Q: The target is a LytR/AlgR family transcriptional regulator from Eubacteriales, with this sequence: MKLICREGDVNLTKDNFVYAESELHYVSIWVLENDALQKYSLRITLDGLEKQITVSDIWRIHKSFLVNATYVKAIRRYGVNLTTGNILSVSRAKYNAIQQKYTEYNRKICK

The starting antibody Fv, numbered sequentially along each chain, is: VH: DVQLQESGPSLVKPSQTLSLTCSVTGDSVTSDEWSWIRKFPGNRLEYMGFVDFDGITDYNPSLKSRISITRDTSKNQYYLDLNSVTTEDTATYYCANEDGEYWGQGTLVTVSA VL: DIVLTQSPATLSVTPGNSVSLSCRASQSIDGRLHWYQQKSHESPRLLIKYASTLMSGIPSRFSGSGSGTDFTLSINSVETEDFGMYFCQQDYGIILTFGGGTKLEIK

Backbone model:
Amino acid sequence: MKLICREGDVNLTKDNFVYAESELHYVSIWVLENDALQKYSLRITLDGLEKQITVSDIWRIHKSFLVNATYVKAIRRYGVNLTTGNILSVSRAKYNAIQQKYTEYNRKICK
Amino acid sequence: DVQLQESGPSLVKPSQTLSLTCSVTGDSVTSDEWSWIRKFPGNRLEYMGFVDFDGITDYNPSLKSRISITRDTSKNQYYLDLNSVTTEDTATYYCANEDGEYWGQGTLVTVSA
Amino acid sequence: DIVLTQSPATLSVTPGNSVSLSCRASQSIDGRLHWYQQKSHESPRLLIKYASTLMSGIPSRFSGSGSGTDFTLSINSVETEDFGMYFCQQDYGIILTFGGGTKLEIK
């Protein structure tokens, strides 16, 4: 899906989208390009972005974070470690549900 | 800038329902997680519960049978309902976001016959 | 429930001196301990998140330390505007809890 961002246009795929972070009226989208994270900024809410993203296995883990399940390395108490090395907060209300999603996701992709 | 303001009655009779409103400005009520906290006489703070960005709630077990937290996204408000109050529910009630960055001014509610 | 015990209950200090306020948790809460200030007739003000992260706009004379069960809020060179109540709060458990508070008052 194509997004028009402050830094330029970006085509999001299920493979290059890593996570999004809310900054009040802006959302930063972190995209994997040449094995490095690149930031693309939109004047949008995280709710608005969540409704527009058509890639599968996107999890809303926190008021401030959307994450691509493909990049989840581990679930810690109220935190998510990404394969990229980032650590993102998980909302207290979502914690048990996200642990269950992670378990199910790993079961589906194991093989 | 995000601002919160409590409103509601200052006096409630025992056995009635205490109902408070928190008006949120400067951000959408769907963009954050919102809580109610109360301060008793003697400076004891009690976390009552919250509503998350999806509208899912969680409550302090000590209040679980009596408390309800709801929101209205069109009015950009969220609410506290506390049923079957007693004089022990006399406190200053605060609305706040879950992270504790934004607090209302607080409203004193007295439960008295 | 996770109990937070704050000590002392009251701390008297002459402006210009430094103080430390203690918060002890009944079980390990890792670093999920936060500090609030509340002055008379005001709402609580978040000072420190995650034991040691100073919030934007809070004077650098405030600092926090500790992990596990023992946490400290330090105020270097107390100013007259610092007098009031200080509360610790944890969000490690399912139920958020506050400490009983420490009153910081002029000696």
């Amino acid at each position: 899906m194509k997004l028009i961002c402050r830094e330029g246009d970006v085509n999001l795929t299920k493979d290059n989208f890593v996570y999004a972070e809310s900054e009040l009226h802006y959302v930063s989208i972190w995209v994997l390009e040449n094995d490095a994270l690149q930031k693309y900024s939109l004047r949008i809410t995280l709710d608005g972005l969540e409704k527009q993203i058509t890639v599968s296995d996107i999890w809303r883990i926190h008021k401030s974070f959307l994450v691509n399940a493909t990049y989840v390395k581990a679930i810690r108490r109220y935190g998510v470690n990404l394969t990229t090395g980032n650590i993102l907060s998980v909302s207290r209300a979502k914690y048990n549900a996200i642990q269950q999603k992670y378990t199910e996701y790993n079961r589906k992709i194991c093989k | 800038d995000v601002q919160l303001q409590e409103s509601g009655p200052s006096l409630v009779k025992p056995s009635q329902t205490l109902s408070l409103t928190c008006s949120v400005t400067g951000d959408s009520v769907t963009s954050d997680e919102w809580s109610w906290i109360r301060k008793f006489p003697g400076n004891r703070l009690e976390y009552m519960g919250f509503v998350d960005f999806d509208g899912i709630t969680d409550y302090n077990p000590s209040l679980k049978s009596r408390i309800s937290i709801t929101r209205d996204t069109s009015k950009n408000q969220y609410y506290l309902d506390l049923n079957s109050v007693t004089t022990e529910d006399t406190a200053t009630y605060y609305c706040a976001n879950e992270d504790g960055e934004y607090w209302g001014q607080g409203t004193l509610v007295t439960v008295s016959a | 429930d996770i109990v937070l015990t704050q000590s002392p209950a009251t701390l008297s200090v002459t402006p210009g001196n430094s103080v430390s306020l203690s918060c002890r948790a009944s079980q390990s809460i890792d670093g999920r301990l936060h500090w609030y200030q509340q002055k008379s007739h005001e709402s609580p003000r978040l000072l420190i998140k995650y034991a040691s992260t100073l919030m934007s706009g809070i004077p650098s004379r405030f600092s926090g330390s500790g992990s596990g069960t023992d946490f400290t809020l330090s105020i270097n060179s107390v100013e007259t505007e610092d007098f009031g109540m200080y509360f610790c709060q944890q969000d490690y458990g399912i139920i958020l809890t506050f400490g009983g508070g420490t009153k910081l008052e002029i000696k």

A: All structures and binding outcomes discussed here are computed predictions, not measurements.

Q: How does binding shift, if at all, with VH E98D?

A: Predicted binding shifts upward, making this design the incumbent, the one to build on. The shorter CDR-H3 acid keeps its salt bridge to target R92, which gains a hydrogen bond from VH Y47 and packing from VL I94. VL R32 loses contact with target Y78, but a better seated arginine may outweigh that.

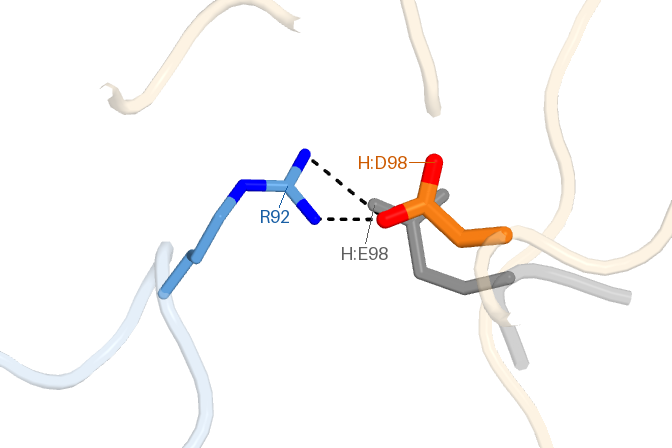
VH E98D beside target R92, with the old side chain gray, the new one orange and the target blue. Throughout, dashed lines are the polar contacts of just the one model drawn; the text follows the consensus of the predictions, so the two can differ.

Q: Is VH D54W worth synthesizing for tighter binding?

A: No, it is predicted to bind far worse than the incumbent. This CDR-H2 aspartate forms a salt bridge with target K94, which a bulky, neutral tryptophan cannot do. The variant has no reliable modelled placement, so that explanation is an inference.

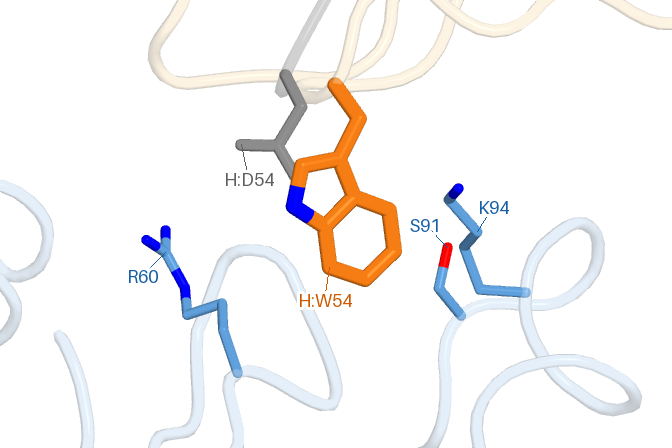
VH D54W with target R60, S91 and K94.

Q: How does VH D99E fare against the incumbent?

A: About equally in the predictions, so it is not kept. Either acid at this CDR-H3 position reaches target K63. New VL contacts with target Y78 may offset the loss of VL I94 packing against target R92.

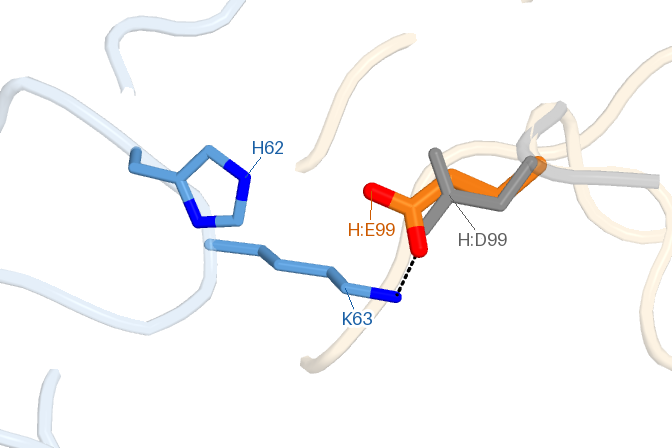
VH D99E with target H62 and K63.

Q: Would VL G31N/D91E be expected to raise or lower binding?

A: Raise it, most likely, and both changes carry forward. VL position 31 makes no lasting target contact before or after, and VL position 91 still only grazes target R92. Nearby, VL D30 gains a hydrogen bond to target Y78, and it and VL R32 pack against that tyrosine, while VL I94 stops packing against target R92. The benefit looks indirect, and neither change can be credited alone.

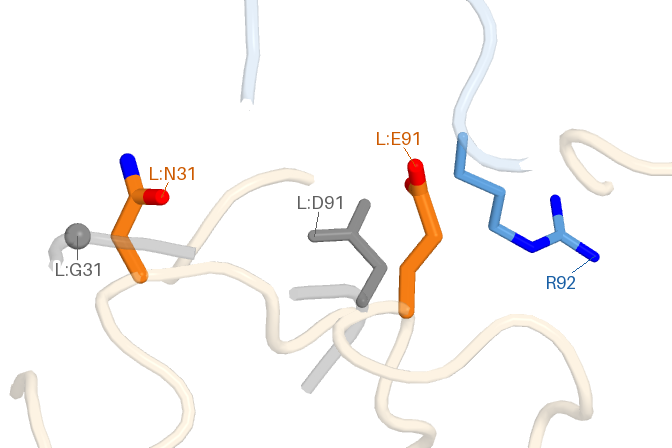
VL G31N/D91E with target R92.

Q: Is it correct that VH D32Y/F50Y outperforms the incumbent?

A: Incorrect; it is predicted to underperform badly. In CDR-H1, VH Y32 forfeits the aspartate's salt bridge and packing with target K63. In CDR-H2, VH Y50 adds hydrogen bonds to target S91 and the backbone of target R92 and A93, but some VL contacts with target R77 and Y78 disappear. Lost charge pairing or a shifted fit could be responsible.

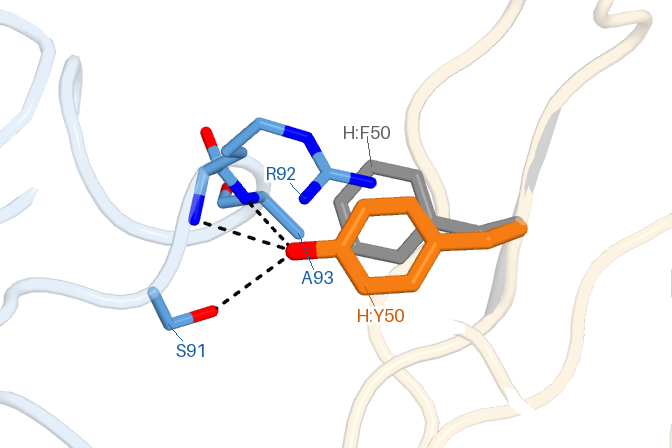
VH F50Y with target S91, R92 and A93, the old binder overlaid on the new pose.

Q: True or false: VH E33D would favor binding.

A: False; it is expected to disfavor it. This CDR-H1 acid merely trades a glancing contact with target S91 for one with target K63. VL D30 loses its hold on target Y78, which may matter more, although the VL Y92 backbone gains a hydrogen bond there.

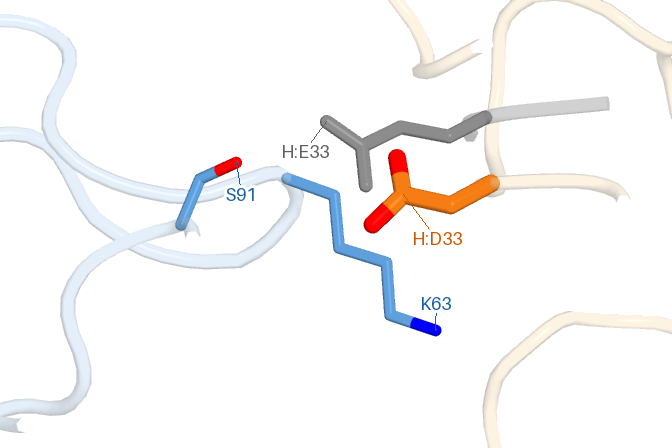
VH E33D with target K63 and S91.

Q: Does binding shift with VH F53Q/D99Y?

A: It shifts sharply downward in the predictions, with no trustworthy pose. In the incumbent, VH F53 of CDR-H2 rests against target R60, H62, K63 and K94, while VH D99 pairs with target K63. Removing both the ring and the charge plausibly undermines the fit to this basic patch.

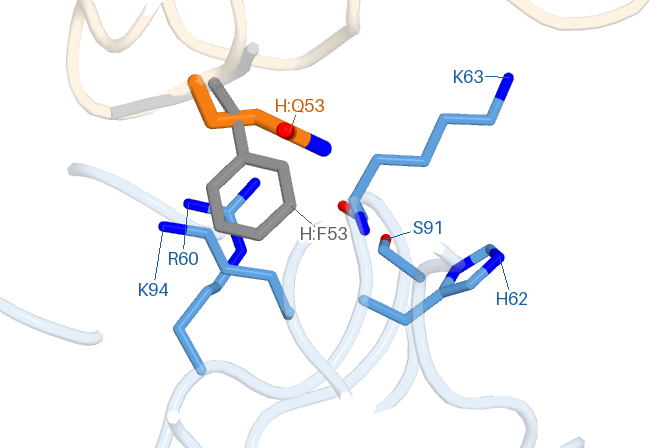
VH F53Q overlaid on the earlier pose, with target R60, H62, K63 and K94.

Q: Would VH F53T/D54E be worth making?

A: No, predicted binding is far worse, and the complex cannot be placed reliably. Threonine probably cannot cover the surface that phenylalanine does, and the longer acid may meet target K94 differently. Their effects cannot be separated here.

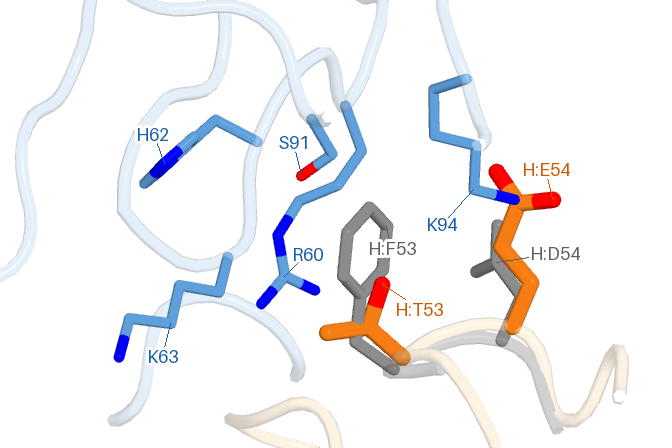
VH F53T/D54E overlaid on the earlier pose, with target R60, H62, K63 and K94.

Q: How does VL Y92P fare?

A: Far worse, by prediction. This CDR-L3 tyrosine lies against target R77 and hydrogen bonds to it through the backbone, whereas proline hardly reaches it. Proline removes the aromatic surface and restricts the backbone, which may distort the loop.

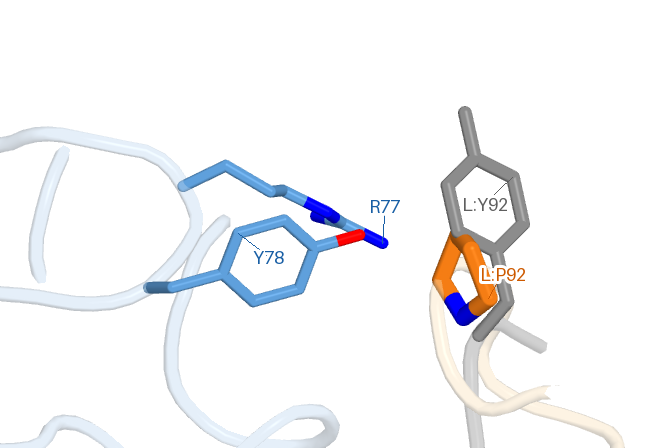
VL Y92P with target R77 and Y78.

Q: Should VH D98E/VL D30E raise or lower binding?

A: Lower it greatly, the predictions say. VH E98 still pairs with target R92, but the VH Y47 hydrogen bond to that arginine goes. In CDR-L1, VL E30 loses the aspartate's contacts with target Y78. The charges are unchanged, so side-chain length is the likely issue at one or both sites.

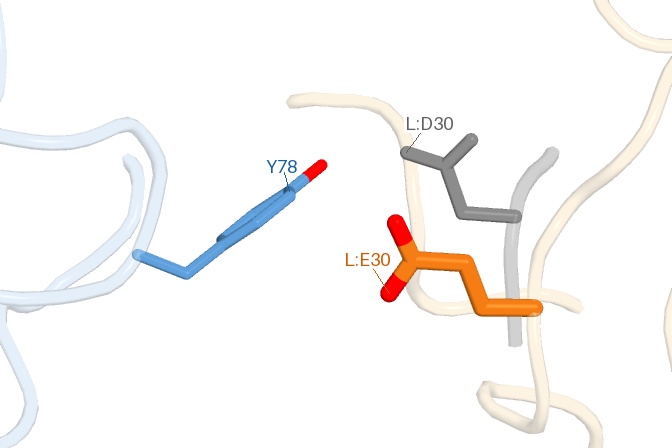
VL D30E with target Y78.

Q: Is it correct to say VH F50L beats the incumbent?

A: Incorrect; modelled binding falls far short. The phenylalanine packs against target A93, while leucine only brushes target R92 and A93. The backbones of VL G93 and I94 also lose their hydrogen bonds to target R92, suggesting that the ring helps support the neighboring CDR-L3 contacts.

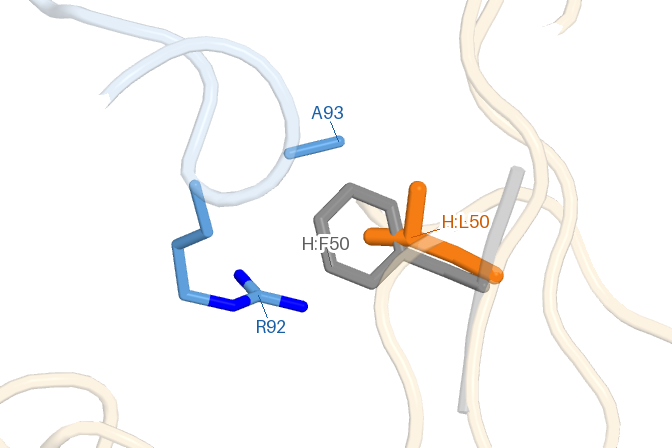
VH F50L with target R92 and A93, the old binder overlaid on the new pose.

Q: True or false: VL L96M would favor binding.

A: False; predicted binding is essentially unaffected, and leucine stays. Both hydrophobic side chains pack against target R92 from CDR-L3, apparently filling the same role.

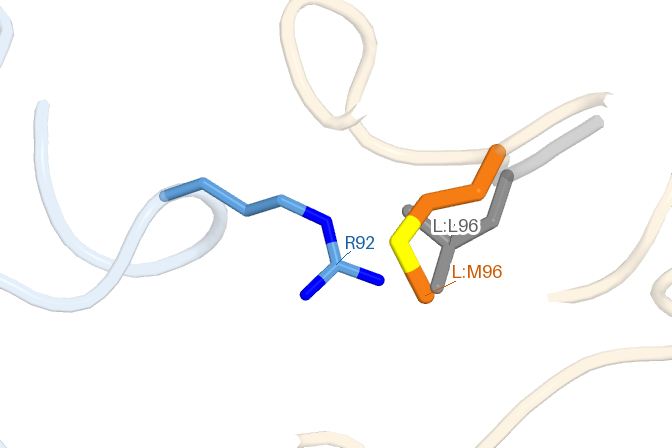
VL L96M with target R92.

Q: Which way, if any, does VL Y92I shift binding?

A: Downward, as computed. Isoleucine settles against target Y78 and gives up both the packing and the backbone hydrogen bond with target R77. As with proline, losing hold of that arginine seems costly.

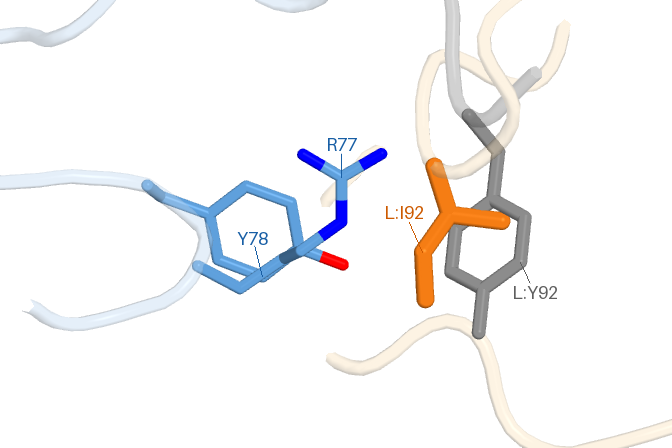
VL Y92I with target R77 and Y78.

Q: If I want tighter binding, is VH S31E worth synthesizing?

A: Likely yes; it is predicted to bind better and becomes the incumbent. The CDR-H1 serine only skims the target. Glutamate forms a salt bridge with target R60, packs against target T45 and L46, and hydrogen bonds to the backbone of target L46 and D47. Those residues appear to begin a helix, where exposed amides suit a carboxylate. The VH T30 backbone also bonds to target R60, though VL D30 loses packing against target Y78.

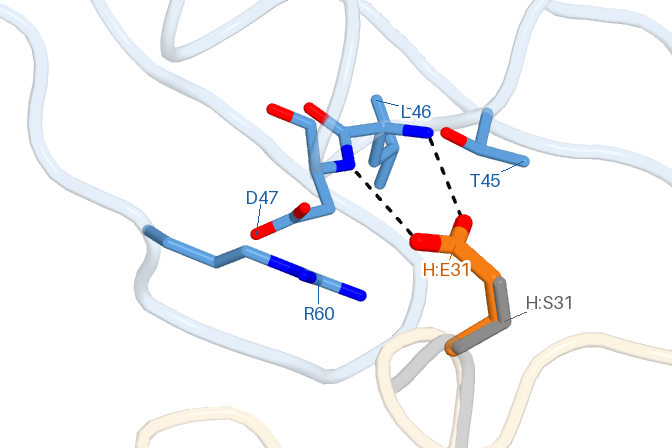
VH S31E with target T45, L46, D47 and R60.

Q: How does VH E33D fare on this incumbent?

A: Worse again in the predictions. Glutamate grazes target S91, and aspartate grazes both that and target K63. VH D54 gains packing against target K94, while VL I94 loses it against target A93. These small differences do not clearly explain the drop.

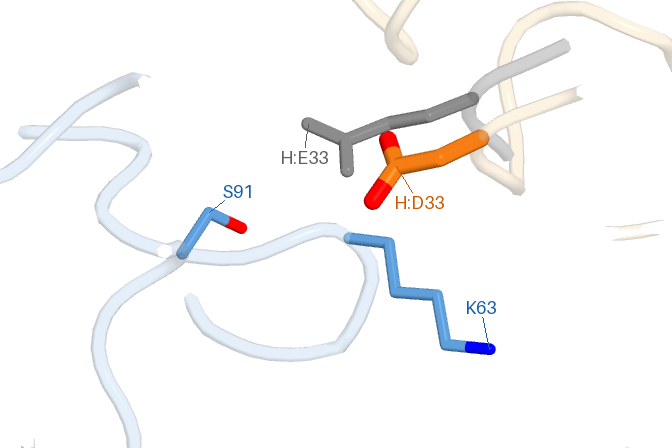
VH E33D with target K63 and S91.

Q: Would VH E101D raise or lower binding?

A: Neither; predicted binding is about the same, so the incumbent stands. Neither acid at this CDR-H3 position makes a persistent target contact.

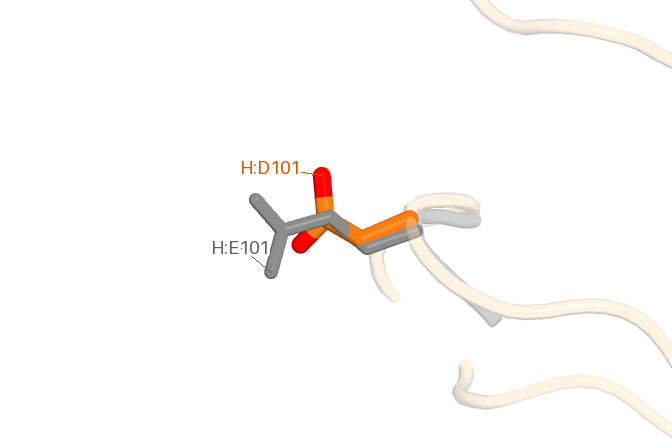
VH E101D, with no target residue near enough to draw.

Q: Is it correct that VH E31D/D52V outperforms the incumbent?

A: Incorrect; it is expected to bind far worse. VH D31 still touches target T45 but loses the helix backbone bonds and the salt bridge to target R60, presumably for lack of reach. In CDR-H2, VH V52 replaces a salt bridge to target K94 with packing against target A93 and K94. Either change could drive the decline.

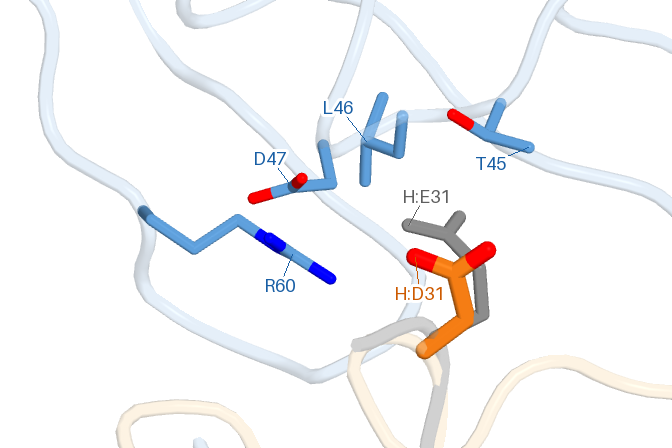
VH E31D with target T45, L46, D47 and R60.

Q: True or false: VH E101D/VL D30E would favor binding.

A: False; computed binding is about level, and neither change is kept. VH D101 remains off the interface. VL E30 loses the hydrogen bond to target Y78, while VH E33 gains one to target S91. This hints that VH D98E drove the earlier loss when paired with VL D30E, although the incumbent has since changed.

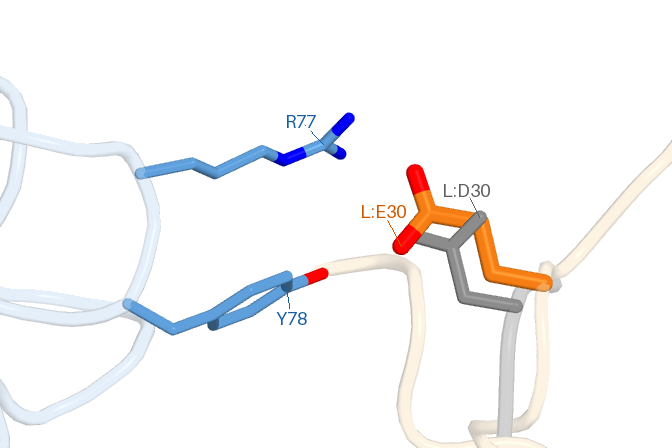
VL D30E with target R77 and Y78.

Q: Which design is best overall?

A: The one carrying VH S31E/E98D and VL G31N/D91E. It has a confidently modelled interface and is predicted to bind far better than the start: VH: DVQLQESGPSLVKPSQTLSLTCSVTGDSVTEDEWSWIRKFPGNRLEYMGFVDFDGITDYNPSLKSRISITRDTSKNQYYLDLNSVTTEDTATYYCANDDGEYWGQGTLVTVSA VL: DIVLTQSPATLSVTPGNSVSLSCRASQSIDNRLHWYQQKSHESPRLLIKYASTLMSGIPSRFSGSGSGTDFTLSINSVETEDFGMYFCQQEYGIILTFGGGTKLEIK

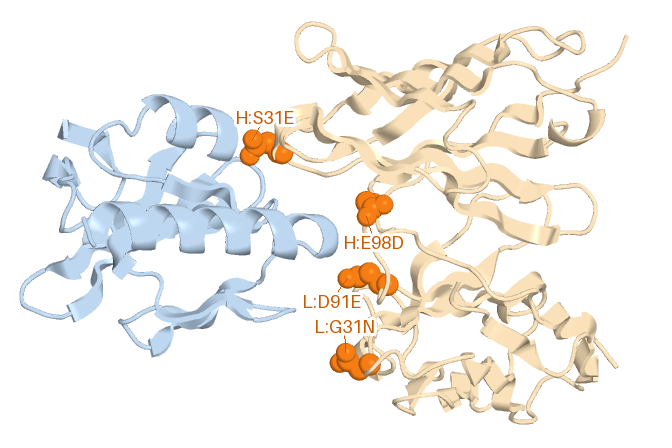
The whole final complex, with the target pale blue, the binder pale orange and side chains that differ from the start as orange spheres.

Q: What does this target want from a binder?

A: The predictions favor acids of suitable length facing its basic residues. That means glutamate at VH 31 to reach target R60 and the helix backbone, and aspartate at VH 98 for target R92. Either acid serves at VH 99, which joins VH D32 at target K63, while VH D52 and D54 meet target K94.

They also favor aromatic packing: VH F50 against target A93, VH F53 across the basic patch, and VL Y92 against target R77. The evidence for VH D32, D52 and F53 comes only from paired changes, so it is less certain. Leucine or methionine suits VL 96.

The predictions argue against replacing those rings with smaller side chains, swapping salt-bridging acids for neutral residues, or shortening VH E33. Even a change that preserves charge can alter contacts across both chains.